# Shaping a minibinder against a bacterial histidine kinase

Our target was a bacterial histidine kinase, possibly just one domain of it. The site was largely helical, with both hydrophobic and charged side chains.

Here is the target: MAMRLSLLASQVEPHFLFNTLYGVRAYLGVIHSRLPRLAFRVDCADDLRHCAIPPLMLISLVENAVTHGIEPKKGAVEIVVNVARRQSEGQQQLLLTVADDGVGFGGSTGGNTSGSGIGLSNIRERLQHLYGGQASLSLTTRDGGGLQAGIVLPLQALPGKDH

We began with this 81-residue minibinder, which met the site with two helices: MKEELEFLIKMFEEGKKSFKRILERQEKKIENAKSKEEKEKLKKDYSKIKKIISEEMAIMLKIILKVLEAYIEELKEEEKQ

Predicted complex (target, then binder):
């Protein structure tokens, strides 16, 4: 237990999730400026901004949505990035979701995720390596089109203030 | 777009520092392994971690390049006006 906590705490700065969300907003803002048909929203409950997450993982999910969901589709599109608390089996969890209404799976014609899936399959392996079975990546097609990618992690809040 | 690019580059650099610390800790675990079996398992973990880190860093570089291209196009549009 102490080694696991020490490893995570030593690799995460106090504002890690906050910095990641700022980077996601910056990236999507630039994409919107060049592709006005894209709308986006980044939602996070205030009490979660100081949670620890693996470096660069959420923005990689966002990049997958942009490259494989949004860019291939014509017309108006939306990306929603959401960070929320989830409780499952007596454990508090962090849920990170990236949902788009783009082309969904196989938008570039492949059913399998050969070249484009390196980031997603590697995310699943990174989660297994860092958290064992306590974290997961889910991918779901949406009824009206598009994709939802979700990452579930153990909730690890860094001390943001003195209680 | 200049501020967005600068922040994403900073985010990349902070990620790189974090990954370096992860690899250094794994290297120390390998040095402190108590058996040959544990040492070989830790070396396999190290190789897998390094590959994963390299691929995640490549994704971030792709993001930075897209933003850089957008910034260059913005500057060209400003010169035409």
């Amino acid at each position: 237990m102490a080694m696991r906590l020490s490893l995570l705490a030593s690799q995460v700065e106090p504002h890690f999730l906050f910095n990641t969300l700022y980077g996601v907003r910056a990236y999507l803002g630039v994409i919107h400026s060049r592709l006005p048909r894209l709308a986006f929203r980044v939602d996070c409950a205030d009490d979660l901004r100081h949670c620890a997450i693996p470096p660069l993982m959420l923005i990689s999910l966002v990049e997958n949505a942009v490259t494989h969901g949004i860019e291939p589709k014509k017309g108006a599109v939306e990306i929603v990035v959401n960070v929320a608390r989830r409780q499952s089996e007596g454990q508090q969890q962090l849920l990170l979701t990236v949902a788009d209404d783009g082309v969904g799976f196989g938008g570039s014609t492949g059913g399998n995720t050969s070249g484009s899936g390196i980031g997603l399959s590697n995310i699943r392996e990174r989660l297994q390596h860092l958290y064992g079975g306590q974290a997961s990546l889910s991918l779901t097609t949406r009824d009206g089109g598009g994709l939802q990618a979700g990452i579930v992690l153990p909730l690890q809040a860094l001390p943001g203030k003195d209680h | 777009m200049k501020e967005e690019l600068e922040f994403l580059i900073k985010m990349f650099e902070e990620g790189k520092k974090s990954f370096k610390r992860i690899l250094e800790r794994q290297e120390k675990k390998i040095e402190n392994a108590k058996s040959k079996e544990e040492k070989e398992k830790l070396k396999k973990d190290y190789s897998k971690i390094k590959k994963i880190i390299s691929e995640e860093m490549a994704i971030m570089l792709k993001i930075i390049l897209k933003v850089l291209e957008a910034y260059i196009e913005e500057l060209k549009e400003e010169e035409k006006q």

Every structure and binding effect here was predicted by computer, and none was measured. Each design mutated the best binder so far, the parent sequence, and was compared with it. Residues are the binder's unless labeled as the target's.

## 1. L8Y+I52F

In the first helix, L8 rested against target G23 and Y27; in the second, I52 met target E125 and R126. The prediction classed this pair as strongly affinity-reducing. No reliable binding mode emerged. Either new ring may have been too bulky, and the parent sequence stayed.

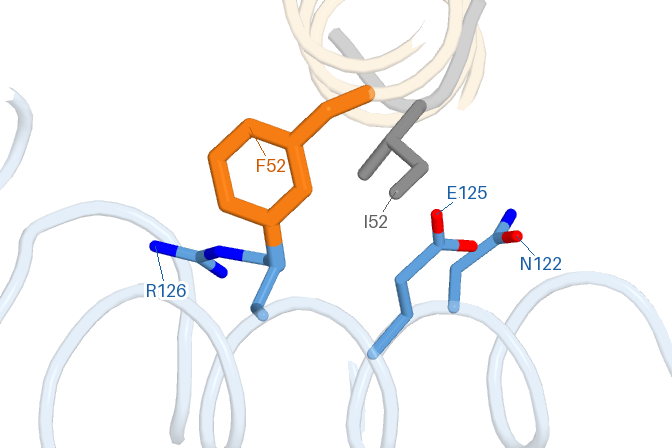
I52F is shown near target N122, E125 and R126, with the old side chain gray, the new one orange and target residues blue. These views use one predicted model apiece and draw its polar contacts as dashes; the text follows the consensus of the predictions, so the two can differ.

## 2. L8F+E14D

Here L8, beside target G23 and Y27, changed along with E14, which only grazed target E13. Predicted binding was greatly weakened relative to the parent sequence. The binder could not be placed with confidence. Glycine lets a neighboring helix come close, so there may have been little room for a ring over target G23.

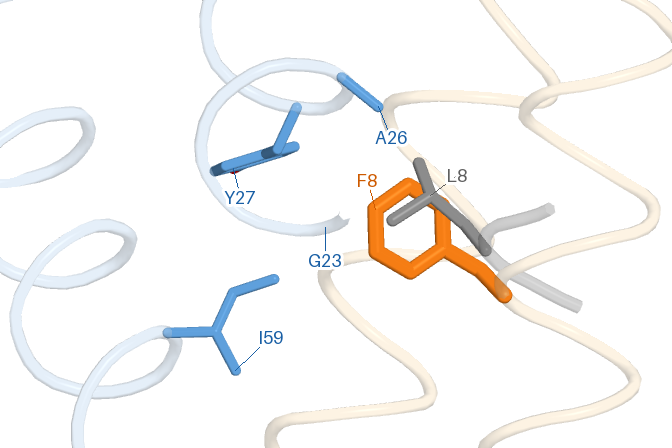
L8F is shown with target G23, A26, Y27 and I59.

## 3. L8H+M11F

This design changed L8, over target G23 and Y27, and M11, which lay against target L56 and I59. The computed effect was highly unfavorable for binding. There was no dependable complex to inspect, but a polar ring plausibly suited leucine's hydrophobic niche poorly.

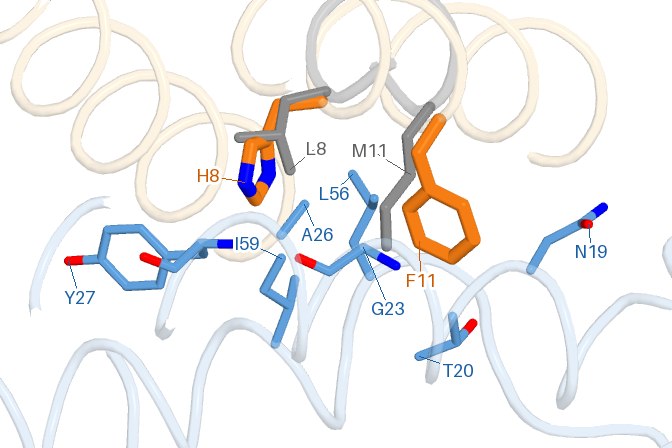
L8H+M11F is overlaid on the parent's pose near target G23, Y27, L56 and I59.

## 4. M1L+E55V

At the binder's tip, M1 touched target V30, while E55 in the second helix hydrogen-bonded to target N122. The variant was predicted to leave the binder far less able to bind. Its placement was uncertain, so no contacts could tell us why.

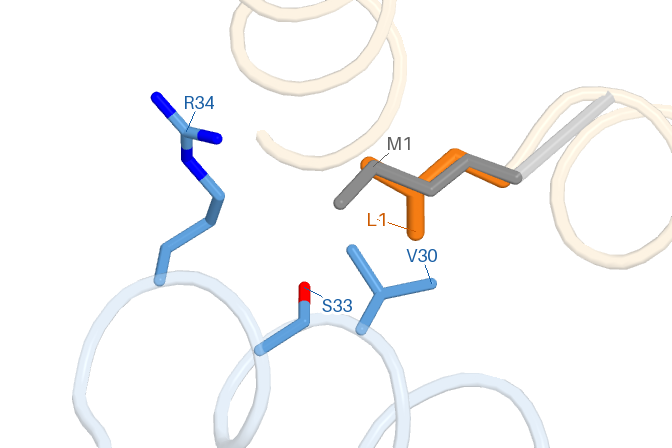
M1L is overlaid on the parent's pose beside target V30, S33 and R34.

## 5. E55Q+A70N

Along the second helix, E55 bonded to target N122 and A70 sat against target R34. When these mutations were modeled, the complex was severely destabilized. No clear arrangement appeared. Glutamine can still form hydrogen bonds and asparagine needs more room than alanine, but the cause remained unresolved.

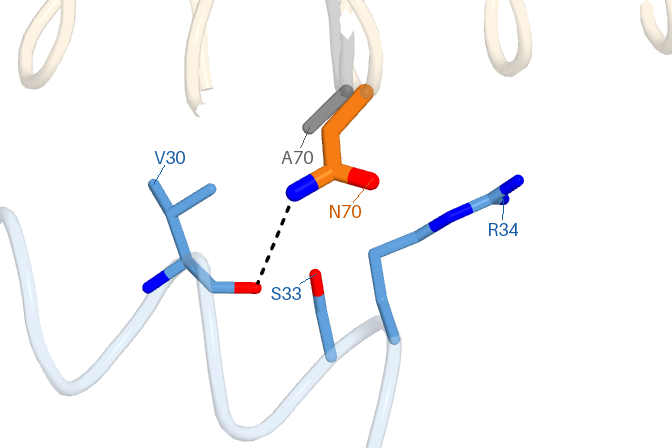
A70N is shown with target V30, S33 and R34.

## 6. R25N+I63M

R25, in the first helix, brushed target S10 and Q11, whereas I63, in the second, nestled among target Y27, I59 and E63. The pair was predicted to be sharply affinity-reducing, with no trustworthy pose. Perhaps flexible methionine filled that space less well than branched isoleucine, although losing the arginine may also have mattered.

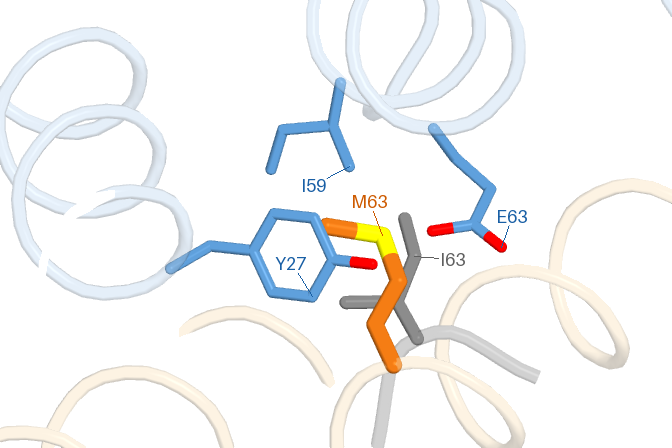
I63M is shown among target Y27, I59 and E63.

## 7. M11F+E73L

M11 contacted target L56 and I59, and E73, late in the second helix, scarcely reached target R34. Predicted binding was essentially unchanged. F11 kept methionine's partners and added target T20, L73 leaned on target R34, and the binder's F12 gained contact with target L56 and I59. The extra contacts brought no clear benefit, so the starting sequence remained the parent.

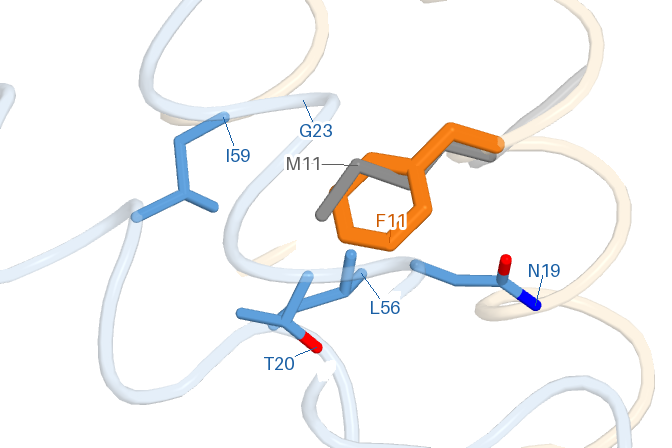
M11F is shown with target T20, L56 and I59.

## 8. K48R+I59V

In the second helix, K48 lightly touched target E125, and the binder's I59 lay against target S60 and E63. The computed effect was favorable for binding. R48 formed a salt bridge with target E125, while V59 kept both of isoleucine's partners. The charge pair may have helped, or the smaller valine may have fitted more easily. Both mutations entered the parent sequence.

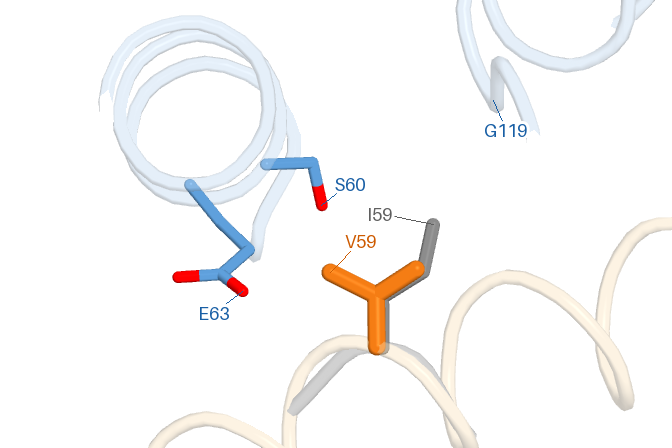
Binder I59V is shown beside target S60, E63 and G119.

## 9. Q26K+R48T

Q26, in the first helix, skimmed target H129, and R48 held that new salt bridge to target E125. This variant was predicted to leave the binder better able to bind. K26 had no lasting contact and T48 only grazed target E125 and H129, but the binder's D45 gained a hydrogen bond to target H129. The salt bridge thus seemed dispensable, and a shorter residue may have let D45 approach. This became the parent sequence, with V59 retained.

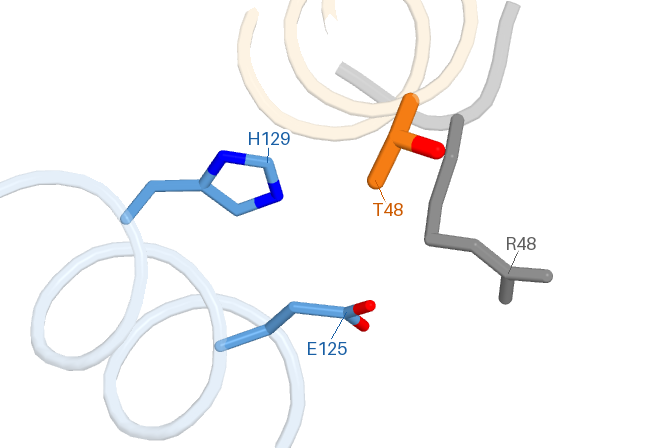
R48T is shown with target E125 and H129.

## 10. K10R+I63V

K10, in the first helix, had no regular partner, while I63 met target Y27, I59 and E63. When the pair was modeled, the complex was about as stable as before. V63 kept those contacts, though the binder's K66 lost a hydrogen bond to target Y27. Valine branches like isoleucine, which probably made it an adequate substitute. Neither mutation was kept.

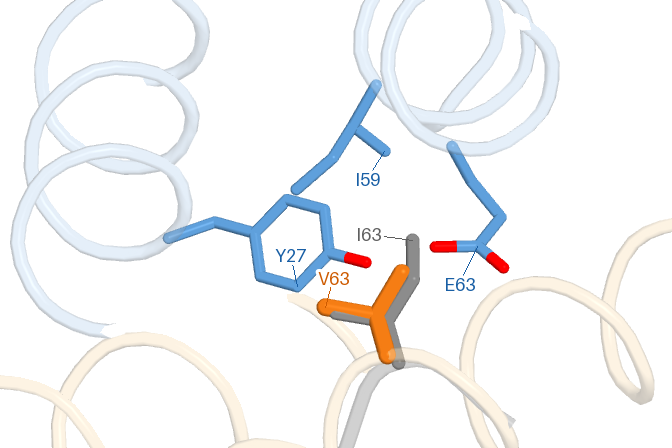
I63V is shown among target Y27, I59 and E63.

## 11. E14M+I63F

E14 now lacked any persistent contact, and I63 still sat among target Y27, I59 and E63. The prediction classed this design as strongly affinity-reducing. The binder adopted a different pose, with F63 against target V12 and F16. M14 touched target R126, H129 and L130 and made a backbone hydrogen bond to that arginine. The ring may not have fitted the old site, or methionine may have encouraged a competing arrangement.

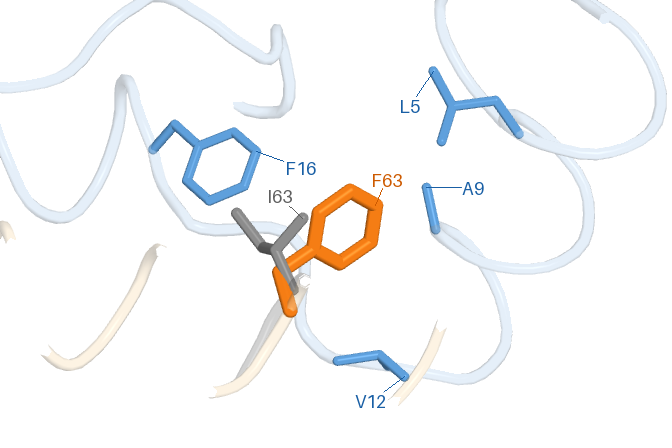
I63F is shown near target V12 and F16, with the parent overlaid on the variant's pose.

## 12. E56K+E73K

Both mutations reversed charges in the second helix, where E56 formed a salt bridge with target R126 and E73 now rested on target R34. Predicted binding was weakened relative to the parent sequence. K73 kept its contact, but K56 lost the bridge and merely brushed target P55, L56, M57 and L130. E55 also stopped packing against target N122. Placing positive charges near target arginines was a plausible cost.

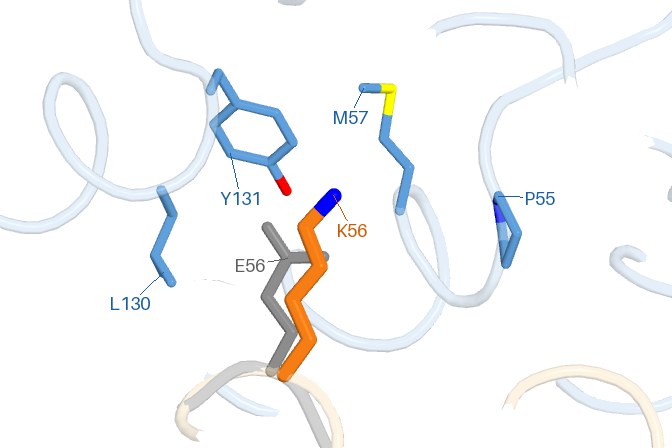
E56K is shown near target P55, M57 and L130, with the parent overlaid on the variant's pose.

## 13. M1N+F7W

M1 touched target V30, and F7, in the first helix, lay across target N19, Y22 and G23. The computed effect was very unfavorable for binding, and no convincing complex formed. Tryptophan may have been too large, while asparagine would offer a valine little hydrophobic surface.

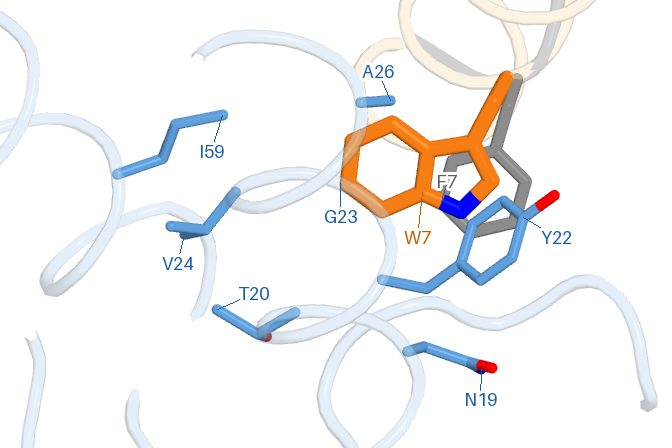
F7W is overlaid on the parent's pose near target N19, Y22 and G23.

## 14. L8G+R21K

In the first helix, L8 covered target G23 and Y27, and R21 made a salt bridge with target E13. The variant was expected to be far less able to bind. The binder sat differently, with G8 making no stable contact and K21 just reaching target G115. Glycine removes packing and tends to loosen helices, a likely problem, though the salt bridge vanished too.

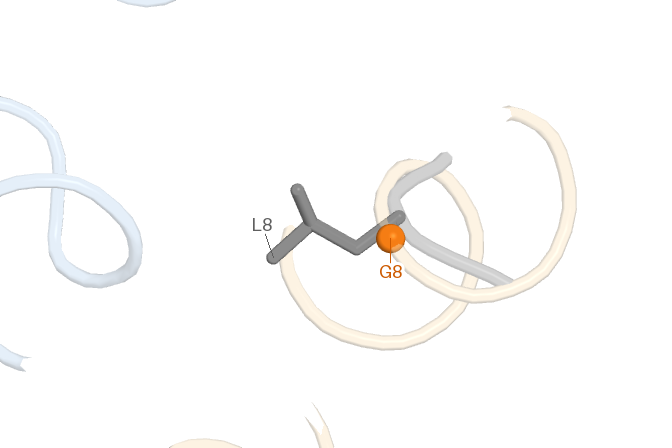
L8G is shown with the parent overlaid on the variant's pose and no target residue near enough to draw.

## 15. F7V+F19V

Two rings in the first helix were replaced: F7, against target N19, Y22 and G23, and F19, against target P55, L56 and R126. When this was modeled, the complex was destabilized. V7 reached target Y22 and A26, but V19 had no consistent partner. Valine was probably too short to replace the rings' packing.

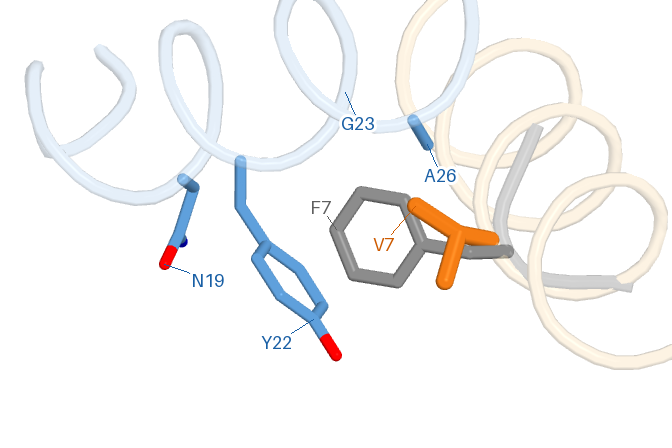
F7V is shown with target N19, Y22, G23 and A26.

## 16. F7W+V59N

F7 lay along target N19, Y22 and G23, and V59 met target S60 and E63. The pair was predicted to be strongly affinity-reducing. The binder shifted: W7 touched target N19 and Y22 and hydrogen-bonded to the former's backbone, N59 scarcely reached valine's partners, and E55 lost its packing against target N122. Extra bulk at position 7 or polarity at 59 could have disturbed the fit.

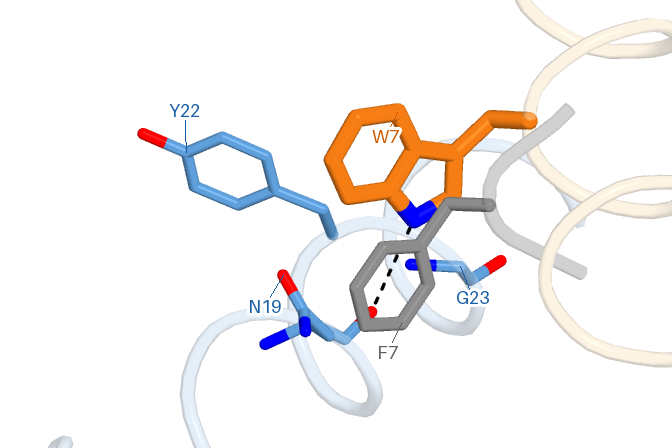
F7W is shown beside target N19, Y22 and G23.

## 17. I53L+E55V

In the second helix, I53 had no sustained target contact, while E55 touched and hydrogen-bonded to target N122. Predicted binding improved, and both mutations were kept. L53 grazed target R126, and V55 packed against target N122, which gained a backbone hydrogen bond with the binder's I52. M11 lost contact with target T20.

The backbone bond may have compensated for the lost side-chain bond. E55V had fared badly alongside M1L in the starting sequence, so its companion mutation or background apparently mattered.

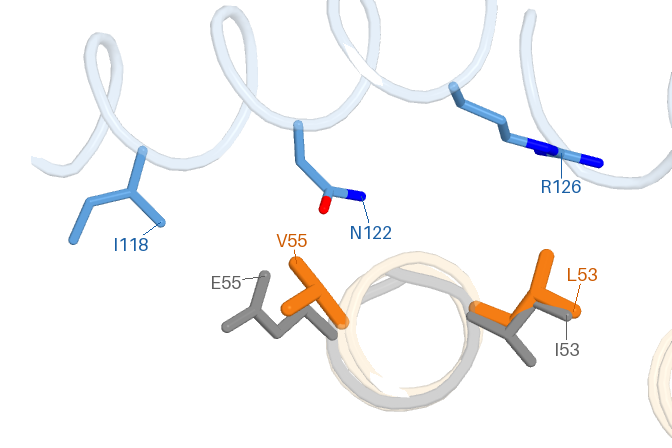
I53L+E55V is shown with target I118, N122 and R126.

## What this target wanted from a binder

The best design overall was design 17: MKEELEFLIKMFEEGKKSFKRILERKEKKIENAKSKEEKEKLKKDYSTIKKILSVEMAVMLKIILKVLEAYIEELKEEEKQ

It carried Q26K+K48T+I53L+E55V+I59V relative to the start and was predicted to bind far better, with a confidently modeled interface. Because mutations came in pairs, none earned sole credit.

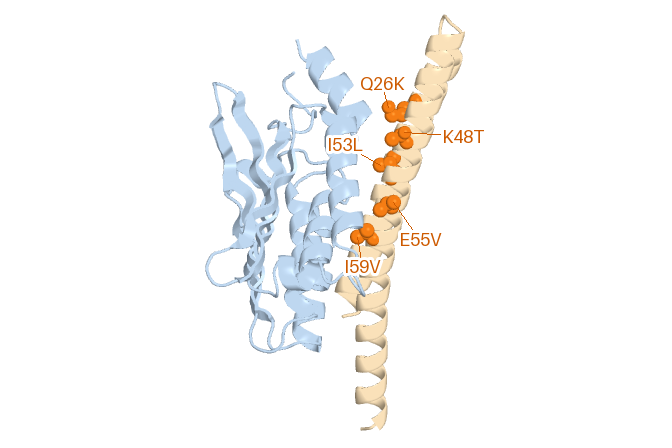
The whole final complex is shown with the target pale blue, the binder pale orange and side chains that differ from the start as orange spheres.

So what did the predictions favor? In the first helix, they favored well-sized hydrophobic side chains: phenylalanine at 7 and leucine at 8 around target G23, and phenylalanine at 19 against target P55 and L56. Position 11, against target I59, accepted methionine or phenylalanine.

In the second helix, they favored compact, branched residues: valine at 59 against target S60 and E63, and isoleucine or valine at 63 against target Y27 and I59. The best design also kept I52 against target E125 and R126, with threonine at 48 and valine at 55.

Polar contacts surrounded this modeled core. E56 paired with target R126, R21 and R25 with target E13, and K62 and K66 with target E63, while D45 hydrogen-bonded to target H129. D45, K62 and K66 were never varied, so their importance remained untested.

Within the limits of paired mutations, the predictions argued against rings or glycine at 8, tryptophan at 7, shrinking F7 and F19 together, phenylalanine at 52, lysine at 56, asparagine at 59, and methionine or phenylalanine at 63. Overall, they favored a closely fitted hydrophobic core bordered by complementary charges.